A binder for this site on an endonuclease from a Thermoproteota archaeon has to cover exposed aromatic and aliphatic side chains while satisfying the polar groups among them. Burying greasy surface is generally favorable, but a polar group stripped of water needs a new partner.

The target sequence is MEIKEKGKKYERELVELLKKYGWHSRRIPASLLDVIATKNDRIAVFEVKFTKEEKIKILKEQVANLYDWLSFFSYYPKKEAIIAVKFKRKGWKFINVKEIKDYSISCDMINTWIPWE

The binder, a nanobody, starts as QVQLVESGGGLVQPGGSLRLSCAASGFTFEGYIVAWFRQAPGKEREGVSWLLVIIGVATYVDSVKDRFTISRHNANNTVYLQMNMLKPEDTAIYYCAAARLRRPSRGASAFDYWGQGTQVTVSS

Predicted complex (target, then binder):
């Protein structure tokens, strides 16, 4: 299975998880943004990753792209940029990225964002 | 053949309302940002309102905030601009435009498809 097809699988999985917890969510095909979701006065934009490793690096350029999308939605009072990593056999990790910089995300980190709140 | 067709323009008194429509053929709006731009005589074309159709999220320039609403009809391939509390400075040709979802842009140069425009005149 090609990397792009695996990426689409996990994007769809995330969308279904978000819908389960009351988000209105969609994949954005053929764009630089993977998933978008809204709930009440909140909008969240997601970079979605899958890895077989215990860590993954997220480059600041990927974080900057999330913030470019958030600036488009100037009328949402709560705007969140999220890195969502599916670790093989270890589940999802969600990190709210508040600064444009490189991140190293591990399967053992505490979530700083969760879909059920 | 991709086409955008605007309708609903006209002459209206200050304080009045108009609803513009933008009907698409040859593609579906679902994978697009749809926007309304306007151009007054002697001025550059400026963005007014943008809709990210796939999720139904809108944004506006400050000058039309709380007066204009961009929306789509769920059952058709049409986007609307409801314009309330119209002012003489809203007088312009209004254009519907669509851009494929590649990156977030509000600028006219990012928009691939354009309608022919519809005149809105707000005058006593």
């Amino acid at each position: 299975m090609e990397i792009k097809e695996k990426g689409k699988k996990y994007e769809r999985e995330l969308v279904e998880l978000l819908k389960k917890y009351g988000w209105h969510s969609r994949r954005i095909p053929a764009s630089l943004l993977d998933v978008i979701a809204t709930k009440n006065d909140r909008i969240a934009v997601f970079e979605v990753k899958f890895t077989k490793e215990e860590k993954i690096k997220i480059l600041k350029e990927q974080v900057a792209n999330l913030y470019d999308w958030l600036s488009f939605f100037s009328y949402y009072p709560k705007k969140e940029a999220i890195i969502a990593v599916k670790f093989k056999r270890k589940g999802w990790k969600f990190i709210n990225v508040k600064e444009i910089k490189d991140y190293s995300i591990s399967c053992d980190m505490i979530n700083t964002w969760i879909p059920w709140e | 053949q991709v086409q955008l067709v605007e309708s609903g323009g006209g002459l209206v008194q200050p304080g009045g309302s108009l609803r513009l429509s933008c009907a698409a053929s040859g593609f579906t709006f679902e994978g697009y940002i749809v926007a309304w731009f306007r151009q007054a005589p002697g001025k550059e074309r400026e963005g007014v309102s943008w809709l990210l159709v796939i999720i139904g999220v809108a944004t506006y320039v400050d000058s039309v905030k709380d007066r204009f609403t961009i929306s789509r009809h769920n059952a058709n391939n049409t986007v609307y601009l409801q314009m309330n509390m119209l002012k003489p400075e809203d007088t312009a040709i209004y254009y519907c435009a669509a851009a494929r979802l590649r990156r977030p842009s509000r600028g006219a140069s990012a928009f691939d498809y354009w309608g022919q425009g519809t005149q809105v005149t707000v005058s006593s």

Numbering is sequential along each chain and follows no antibody scheme. Every structure and binding effect here is computed, and none is measured. Each mutant alters the parent, meaning the best binder so far.

## Positions 30 and 102

With glutamate 30 changed to aspartate and arginine 102 to glycine, which word fits the predicted binding: stronger or weaker?

Neither; it is about equal, and the parent stays. In CDR1, Glu30 only grazes target Arg26, and aspartate makes no lasting contact. In CDR3, residue 102 merely brushes target Ala30, Ser31, Leu32 and Trp69 as either arginine or glycine, so its long side chain seems to contribute little.

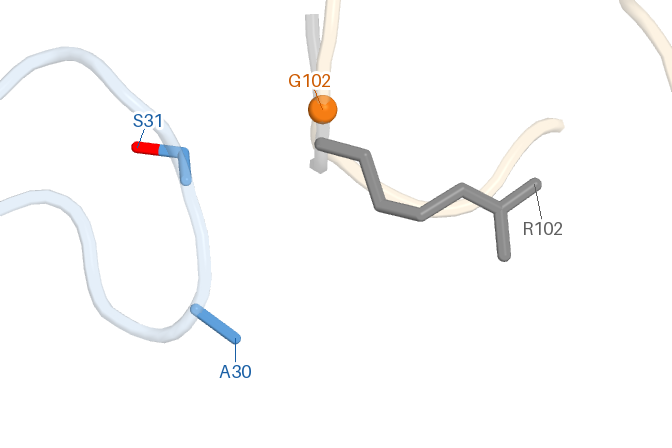
Arginine 102 to glycine, with the old side chain gray, the new residue orange, and target Ala30 and Ser31 blue. The close-ups each come from a single predicted structure, whose polar contacts are dashed; some don't hold up in repeat predictions, and the text doesn't count them.

## Position 57

Is valine 57 to proline expected to enhance affinity or reduce it?

It is expected to reduce it greatly, and the parent stays. Val57, in CDR2, rests against target Ile43, Phe73 and Tyr76. The mutant cannot be placed reliably on the target, so its contacts are unknown. Proline lacks an amide hydrogen and restricts the backbone, which may distort CDR2.

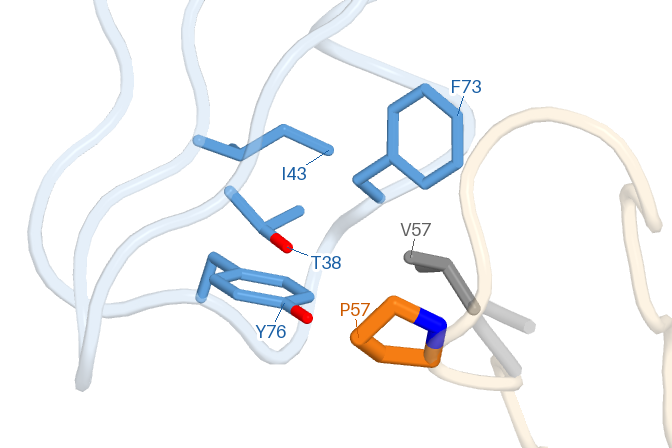
Valine 57 to proline, laid onto the parent's pose beside target Thr38, Ile43, Phe73 and Tyr76.

## Position 101

Would leucine 101 to proline make the nanobody bind any differently from the parent?

Yes, it is predicted to bind more strongly, and this mutant becomes the parent. Leu101, in CDR3, touches target Ile28 and Trp69, while proline keeps the Trp69 contact. The backbone of binder Asp62 gains a hydrogen bond to target Tyr75, though binder Val57 leaves target Ile43. Proline may help by stiffening the loop in a suitable shape.

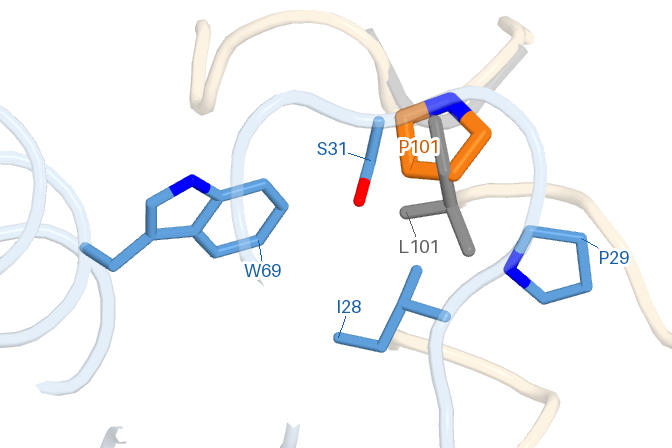
Leucine 101 to proline, with target Ile28, Pro29, Ser31 and Trp69.

## Positions 57 and 106

Is predicted binding stronger or weaker after valine 57 to methionine and arginine 106 to leucine?

It is far weaker, and neither change is kept. Methionine extends valine's contacts with target Phe73 and Tyr76 to Thr38 and Ile43, but binder Ile55 loses target Ser25 and Arg26. In CDR3, leucine still touches target Phe72 but cannot make arginine's hydrogen bonds to that residue's backbone and to target Ser74. Crowding, lost bonds or both could be responsible.

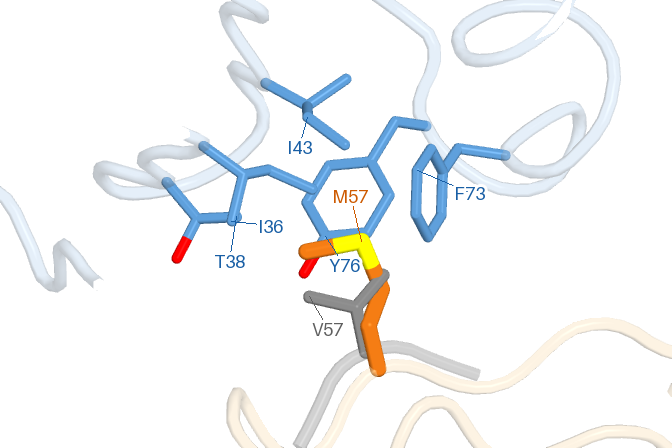
Valine 57 to methionine, with target Ile36, Thr38, Ile43, Phe73 and Tyr76.

## Position 104

Should proline 104 to asparagine be expected to raise affinity or lower it?

It is expected to lower it sharply, so proline stays. Pro104, in CDR3, lies against Asp68, Trp69 and Phe72 on a target helix, whereas asparagine finds no stable contact. Binder Arg102 and Arg103 also let go of target Leu32, and binder Arg106 loses its bond to the target Phe72 backbone. The proline ring probably supplies both a nonpolar surface and a bend that positions its neighbors.

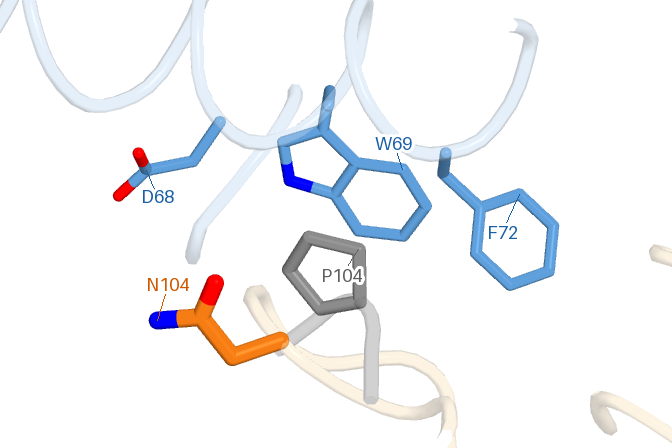
Proline 104 to asparagine, with target Asp68, Trp69 and Phe72.

## Positions 57 and 102

Would valine 57 to alanine, together with arginine 102 to threonine, alter binding relative to the parent?

Yes, modelled binding is stronger, and both changes carry forward. Alanine keeps valine's contacts with target Phe73 and Tyr76. Threonine keeps arginine's backbone-to-backbone hydrogen bond with target Leu32, and binder Thr59 now touches target Phe72. Smaller side chains appear sufficient at both positions, but neither change can be credited alone.

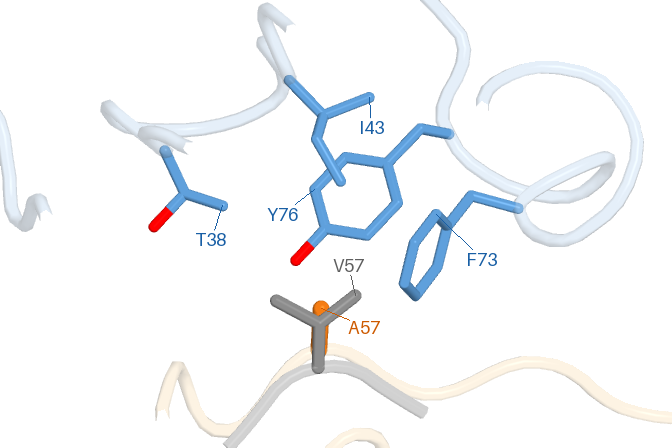
Valine 57 to alanine, with target Thr38, Ile43, Phe73 and Tyr76.

## Positions 99 and 111

Which describes binding after alanine 99 to lysine and phenylalanine 111 to tyrosine: stronger or weaker?

Stronger is the prediction, and this mutant is the new parent. Neither CDR3 position has a persistent target contact beforehand, and afterward only Tyr111 skims target Phe72. Binder Ile33 gains contact with target Trp69, while binder Thr59 leaves target Phe72. These contacts do not clearly explain the gain or show which change matters.

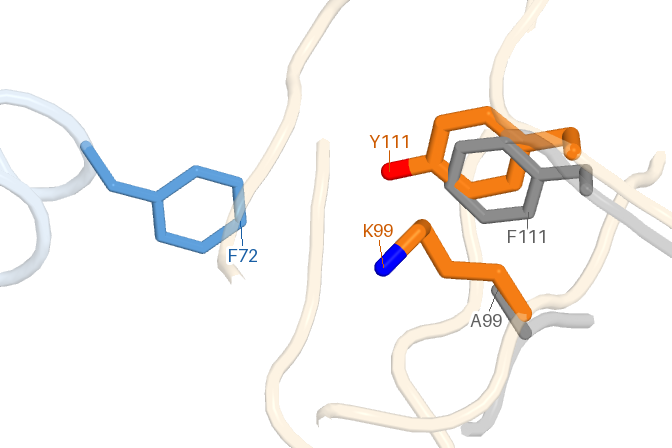
Phenylalanine 111 to tyrosine and alanine 99 to lysine, with target Phe72.

## Positions 59 and 104

Is threonine 59 to leucine, paired with proline 104 to arginine, expected to enhance or reduce affinity?

A large reduction is expected, and the parent stays. In CDR2, Thr59 hydrogen-bonds to the target Tyr75 backbone, while leucine has no hydroxyl and only brushes that region. Arginine loses proline's seat on target Asp68, Trp69 and Phe72. Backbone bonds from binder Ile55 to target His24 and binder Thr102 to target Leu32 also disappear. The result echoes asparagine at 104, although either change could contribute.

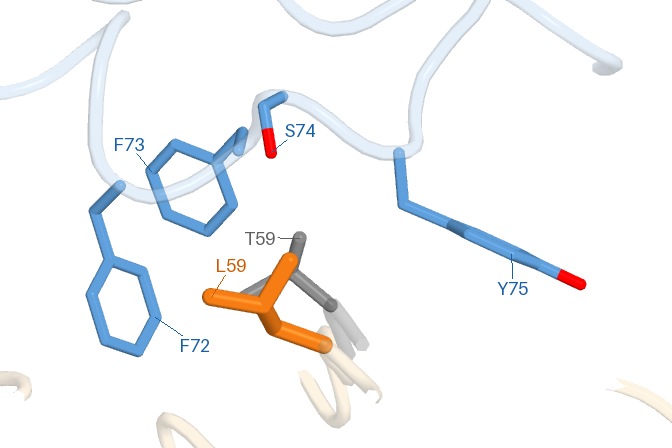
Threonine 59 to leucine, with target Phe72, Phe73, Ser74 and Tyr75.

## Position 57

Would alanine 57 to tyrosine leave binding any different from the parent's?

Yes, it is predicted to be much weaker, so alanine stays. Tyrosine keeps alanine's contacts with target Phe73 and Tyr76, adds Phe72 and Tyr75, and hydrogen-bonds to the target backbone at Ser74 and Tyr75. However, binder Ile55 loses both its packing and its bond with target His24, and binder Ile33 leaves target Trp69. The large ring seems to gain local contacts by displacing other parts of the interface.

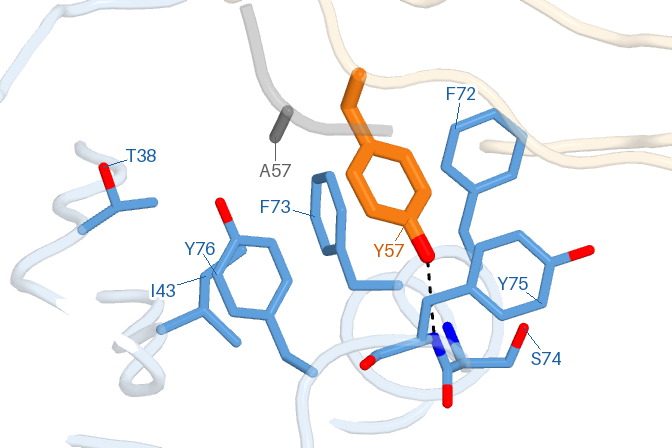
Alanine 57 to tyrosine, with target Thr38, Ile43 and Phe72 through Tyr76.

## Position 105

Stronger or weaker: which suits the serine 105 to isoleucine mutant's binding?

Computed binding is far weaker, and the change is dropped. Ser105, in CDR3, hardly reaches target Phe72, whereas isoleucine presses on both Trp69 and Phe72. Binder Ile33 loses those same rings, and binder Leu52 loses target Trp69. The added bulk may compete for surface that the binder already covers.

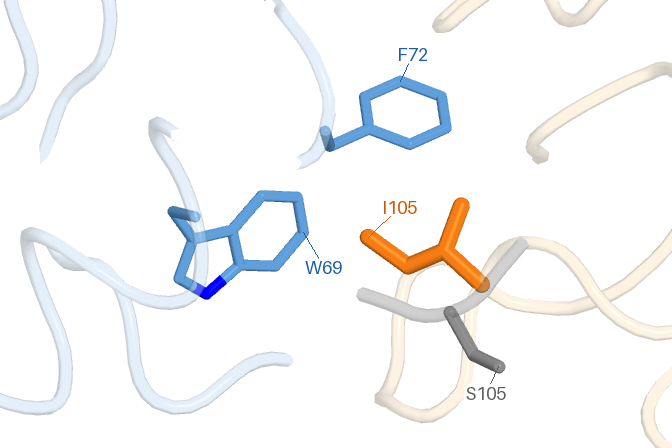
Serine 105 to isoleucine, with target Trp69 and Phe72.

## Position 104

Is proline 104 to phenylalanine expected to increase affinity or decrease it?

It is expected to decrease it greatly, and the parent stays. Of proline's target partners, Asp68, Trp69 and Phe72, phenylalanine keeps only Phe72. Binder Ile54, Ile55 and Arg106 lose hydrogen bonds to target Arg26, His24 and Phe72, respectively. Since this greasy replacement fares badly, as the polar ones do, proline's shape probably matters more than hydrophobicity alone.

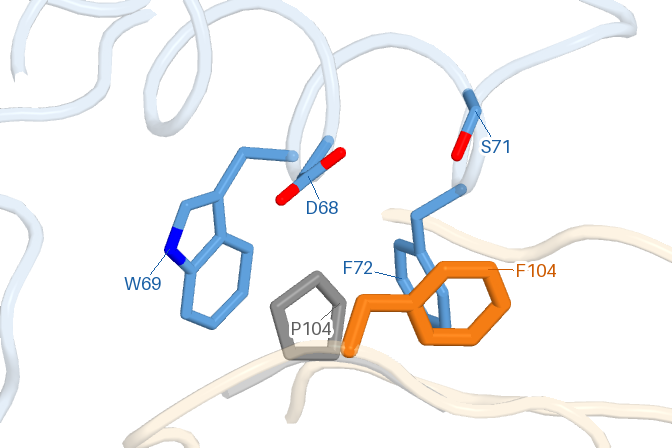
Proline 104 to phenylalanine, with target Asp68, Trp69, Ser71 and Phe72.

## Positions 54 and 58

Would isoleucine 54 to valine plus alanine 58 to glycine make any difference to binding?

No, essentially none is predicted, and neither CDR2 change is kept. Like isoleucine, valine lies against target Arg26 and hydrogen-bonds to it through the binder backbone. Ala58 only grazes target Phe73, Tyr75 and Tyr76, and glycine still grazes Phe73 and Tyr76, so little appears to be lost.

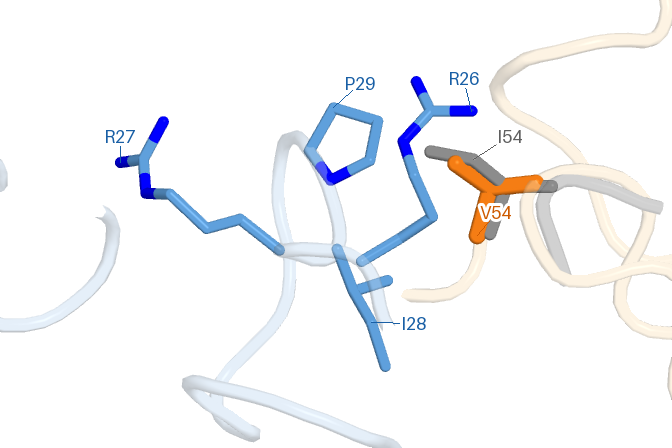
Isoleucine 54 to valine in the double mutant, with target Arg26, Arg27, Ile28 and Pro29.

## Position 54

For isoleucine 54 to valine alone, is the word for binding stronger or weaker?

Neither; predicted binding is about equal, and the parent stays. The packing and backbone bond with target Arg26 persist, suggesting that isoleucine's extra carbon is dispensable. As in the previous mutant, binder Thr102 gains a hydrogen bond to the target Ala30 backbone without evident benefit.

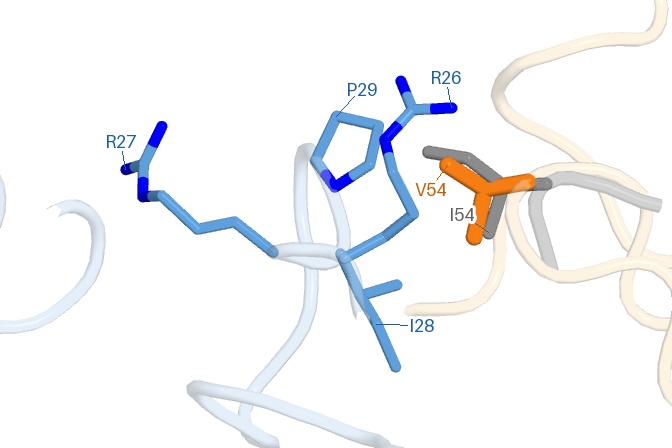
Isoleucine 54 to valine, with target Arg26, Arg27, Ile28 and Pro29.

## Positions 105 and 106

Are serine 105 to tryptophan and arginine 106 to tyrosine together expected to enhance or reduce affinity?

They are expected to reduce it steeply, and both are dropped. Where serine only skims target Phe72, tryptophan covers target Asp68, Trp69 and Phe72 and bonds to the Asp68 backbone. Tyrosine still touches target Phe72 and bonds to the target backbone at Ser71 and Phe72, but lacks arginine's bond to Ser74. Meanwhile, binder Ile33 and Pro101 leave target Trp69 and Ile28, respectively, and binder Ile55 loses its bond to target His24. Crowding at 105 is again plausible, though the two changes cannot be separated.

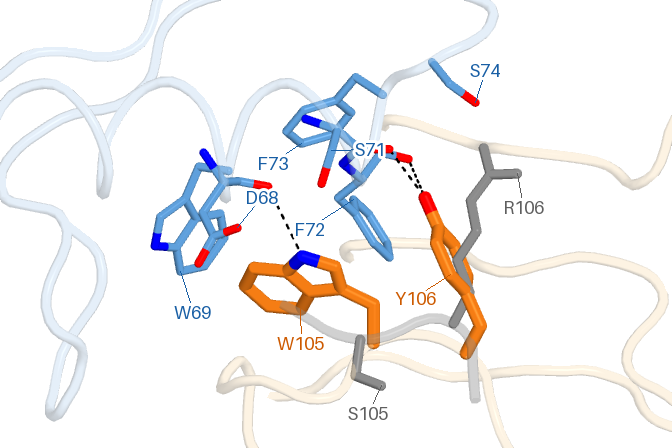
Arginine 106 to tyrosine and serine 105 to tryptophan, with target Asp68, Trp69 and Ser71 through Ser74.

## Positions 59 and 101

Would a mutant with threonine 59 to tryptophan and proline 101 to isoleucine bind differently from the parent?

Yes, it is modelled to bind far more weakly, and the parent stays. Tryptophan trades threonine's bond to the target Tyr75 backbone for contact with target Phe72 and Ser74, including a hydrogen bond to the serine. Isoleucine keeps proline's contact with target Ile28 but loses Trp69. Binder Ile54 and Thr102 lose their backbone bonds to target Arg26 and Leu32, respectively. A looser CDR3, excess bulk at 59 or both may explain the drop.

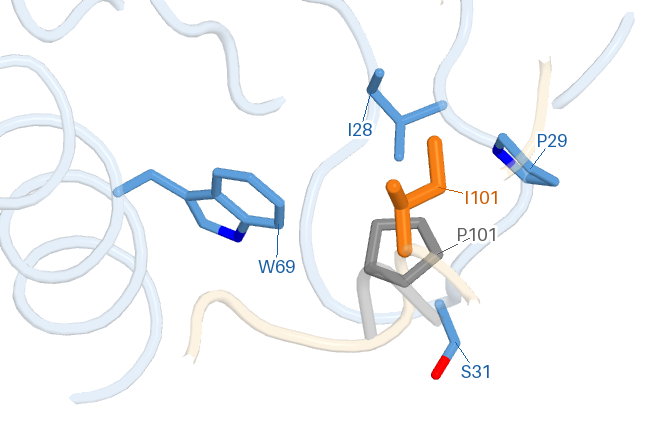
Proline 101 to isoleucine, with target Ile28, Pro29, Ser31 and Trp69.

## Position 109

Which word fits binding after serine 109 to glutamate: stronger or weaker?

Neither; the prediction is about level with the parent, which stays. This CDR3 position has no lasting target contact as either residue, so the new charge probably remains in water. Binder Pro101 gains contact with target Ser31, to no apparent effect.

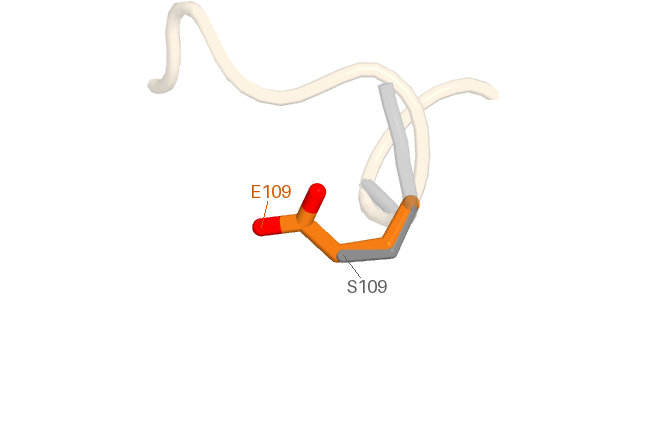
Serine 109 to glutamate, with no target residue close enough to draw.

## What the target asks of a binder

The best design overall carries valine 57 to alanine, alanine 99 to lysine, leucine 101 to proline, arginine 102 to threonine and phenylalanine 111 to tyrosine. It is predicted to bind far more strongly than the starting nanobody, and its interface is modelled with confidence.

Its sequence is QVQLVESGGGLVQPGGSLRLSCAASGFTFEGYIVAWFRQAPGKEREGVSWLLVIIGAATYVDSVKDRFTISRHNANNTVYLQMNMLKPEDTAIYYCAAKRPTRPSRGASAYDYWGQGTQVTVSS

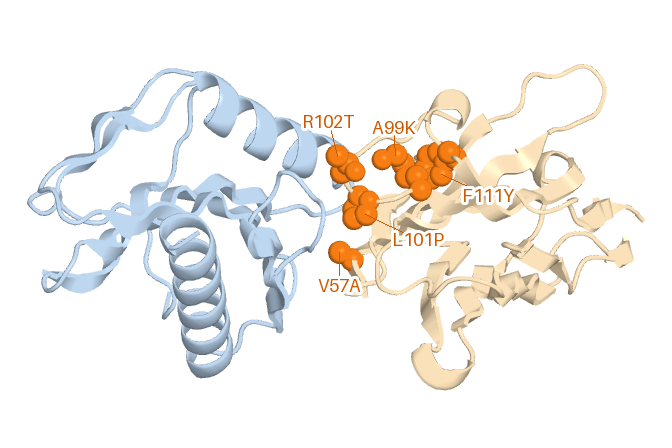
The whole final complex, with the target pale blue, the binder pale orange and side chains that differ from the start as orange spheres.

The predictions favor nonpolar cover for target Trp69, Phe72 and Phe73, supplied by binder Ile33, Trp50 and Leu52 and by prolines at 101 and 104. Along the target strand from His24 to Arg26, they favor branched aliphatic binder residues that also bond through their backbones: isoleucine at 55, and isoleucine or valine at 54.

Around this core, the favored design has hydrogen bonds from binder Thr59 to target Tyr75, from the binder backbone at 102 to target Leu32, and from binder Arg106 to target Phe72 and Ser74. Binder Glu30 forms a salt bridge with target Arg26, and binder Tyr60 and Lys65 rest on target Tyr75. The case for keeping Thr59 and Arg106 is tentative, since both are replaced only alongside other changes.

On the binder, the predictions favor a small residue other than proline at 57, and argue against adding bulk at 105 or replacing Pro104. At this site, a larger side chain that gains contacts of its own often costs the binder packing and hydrogen bonds elsewhere.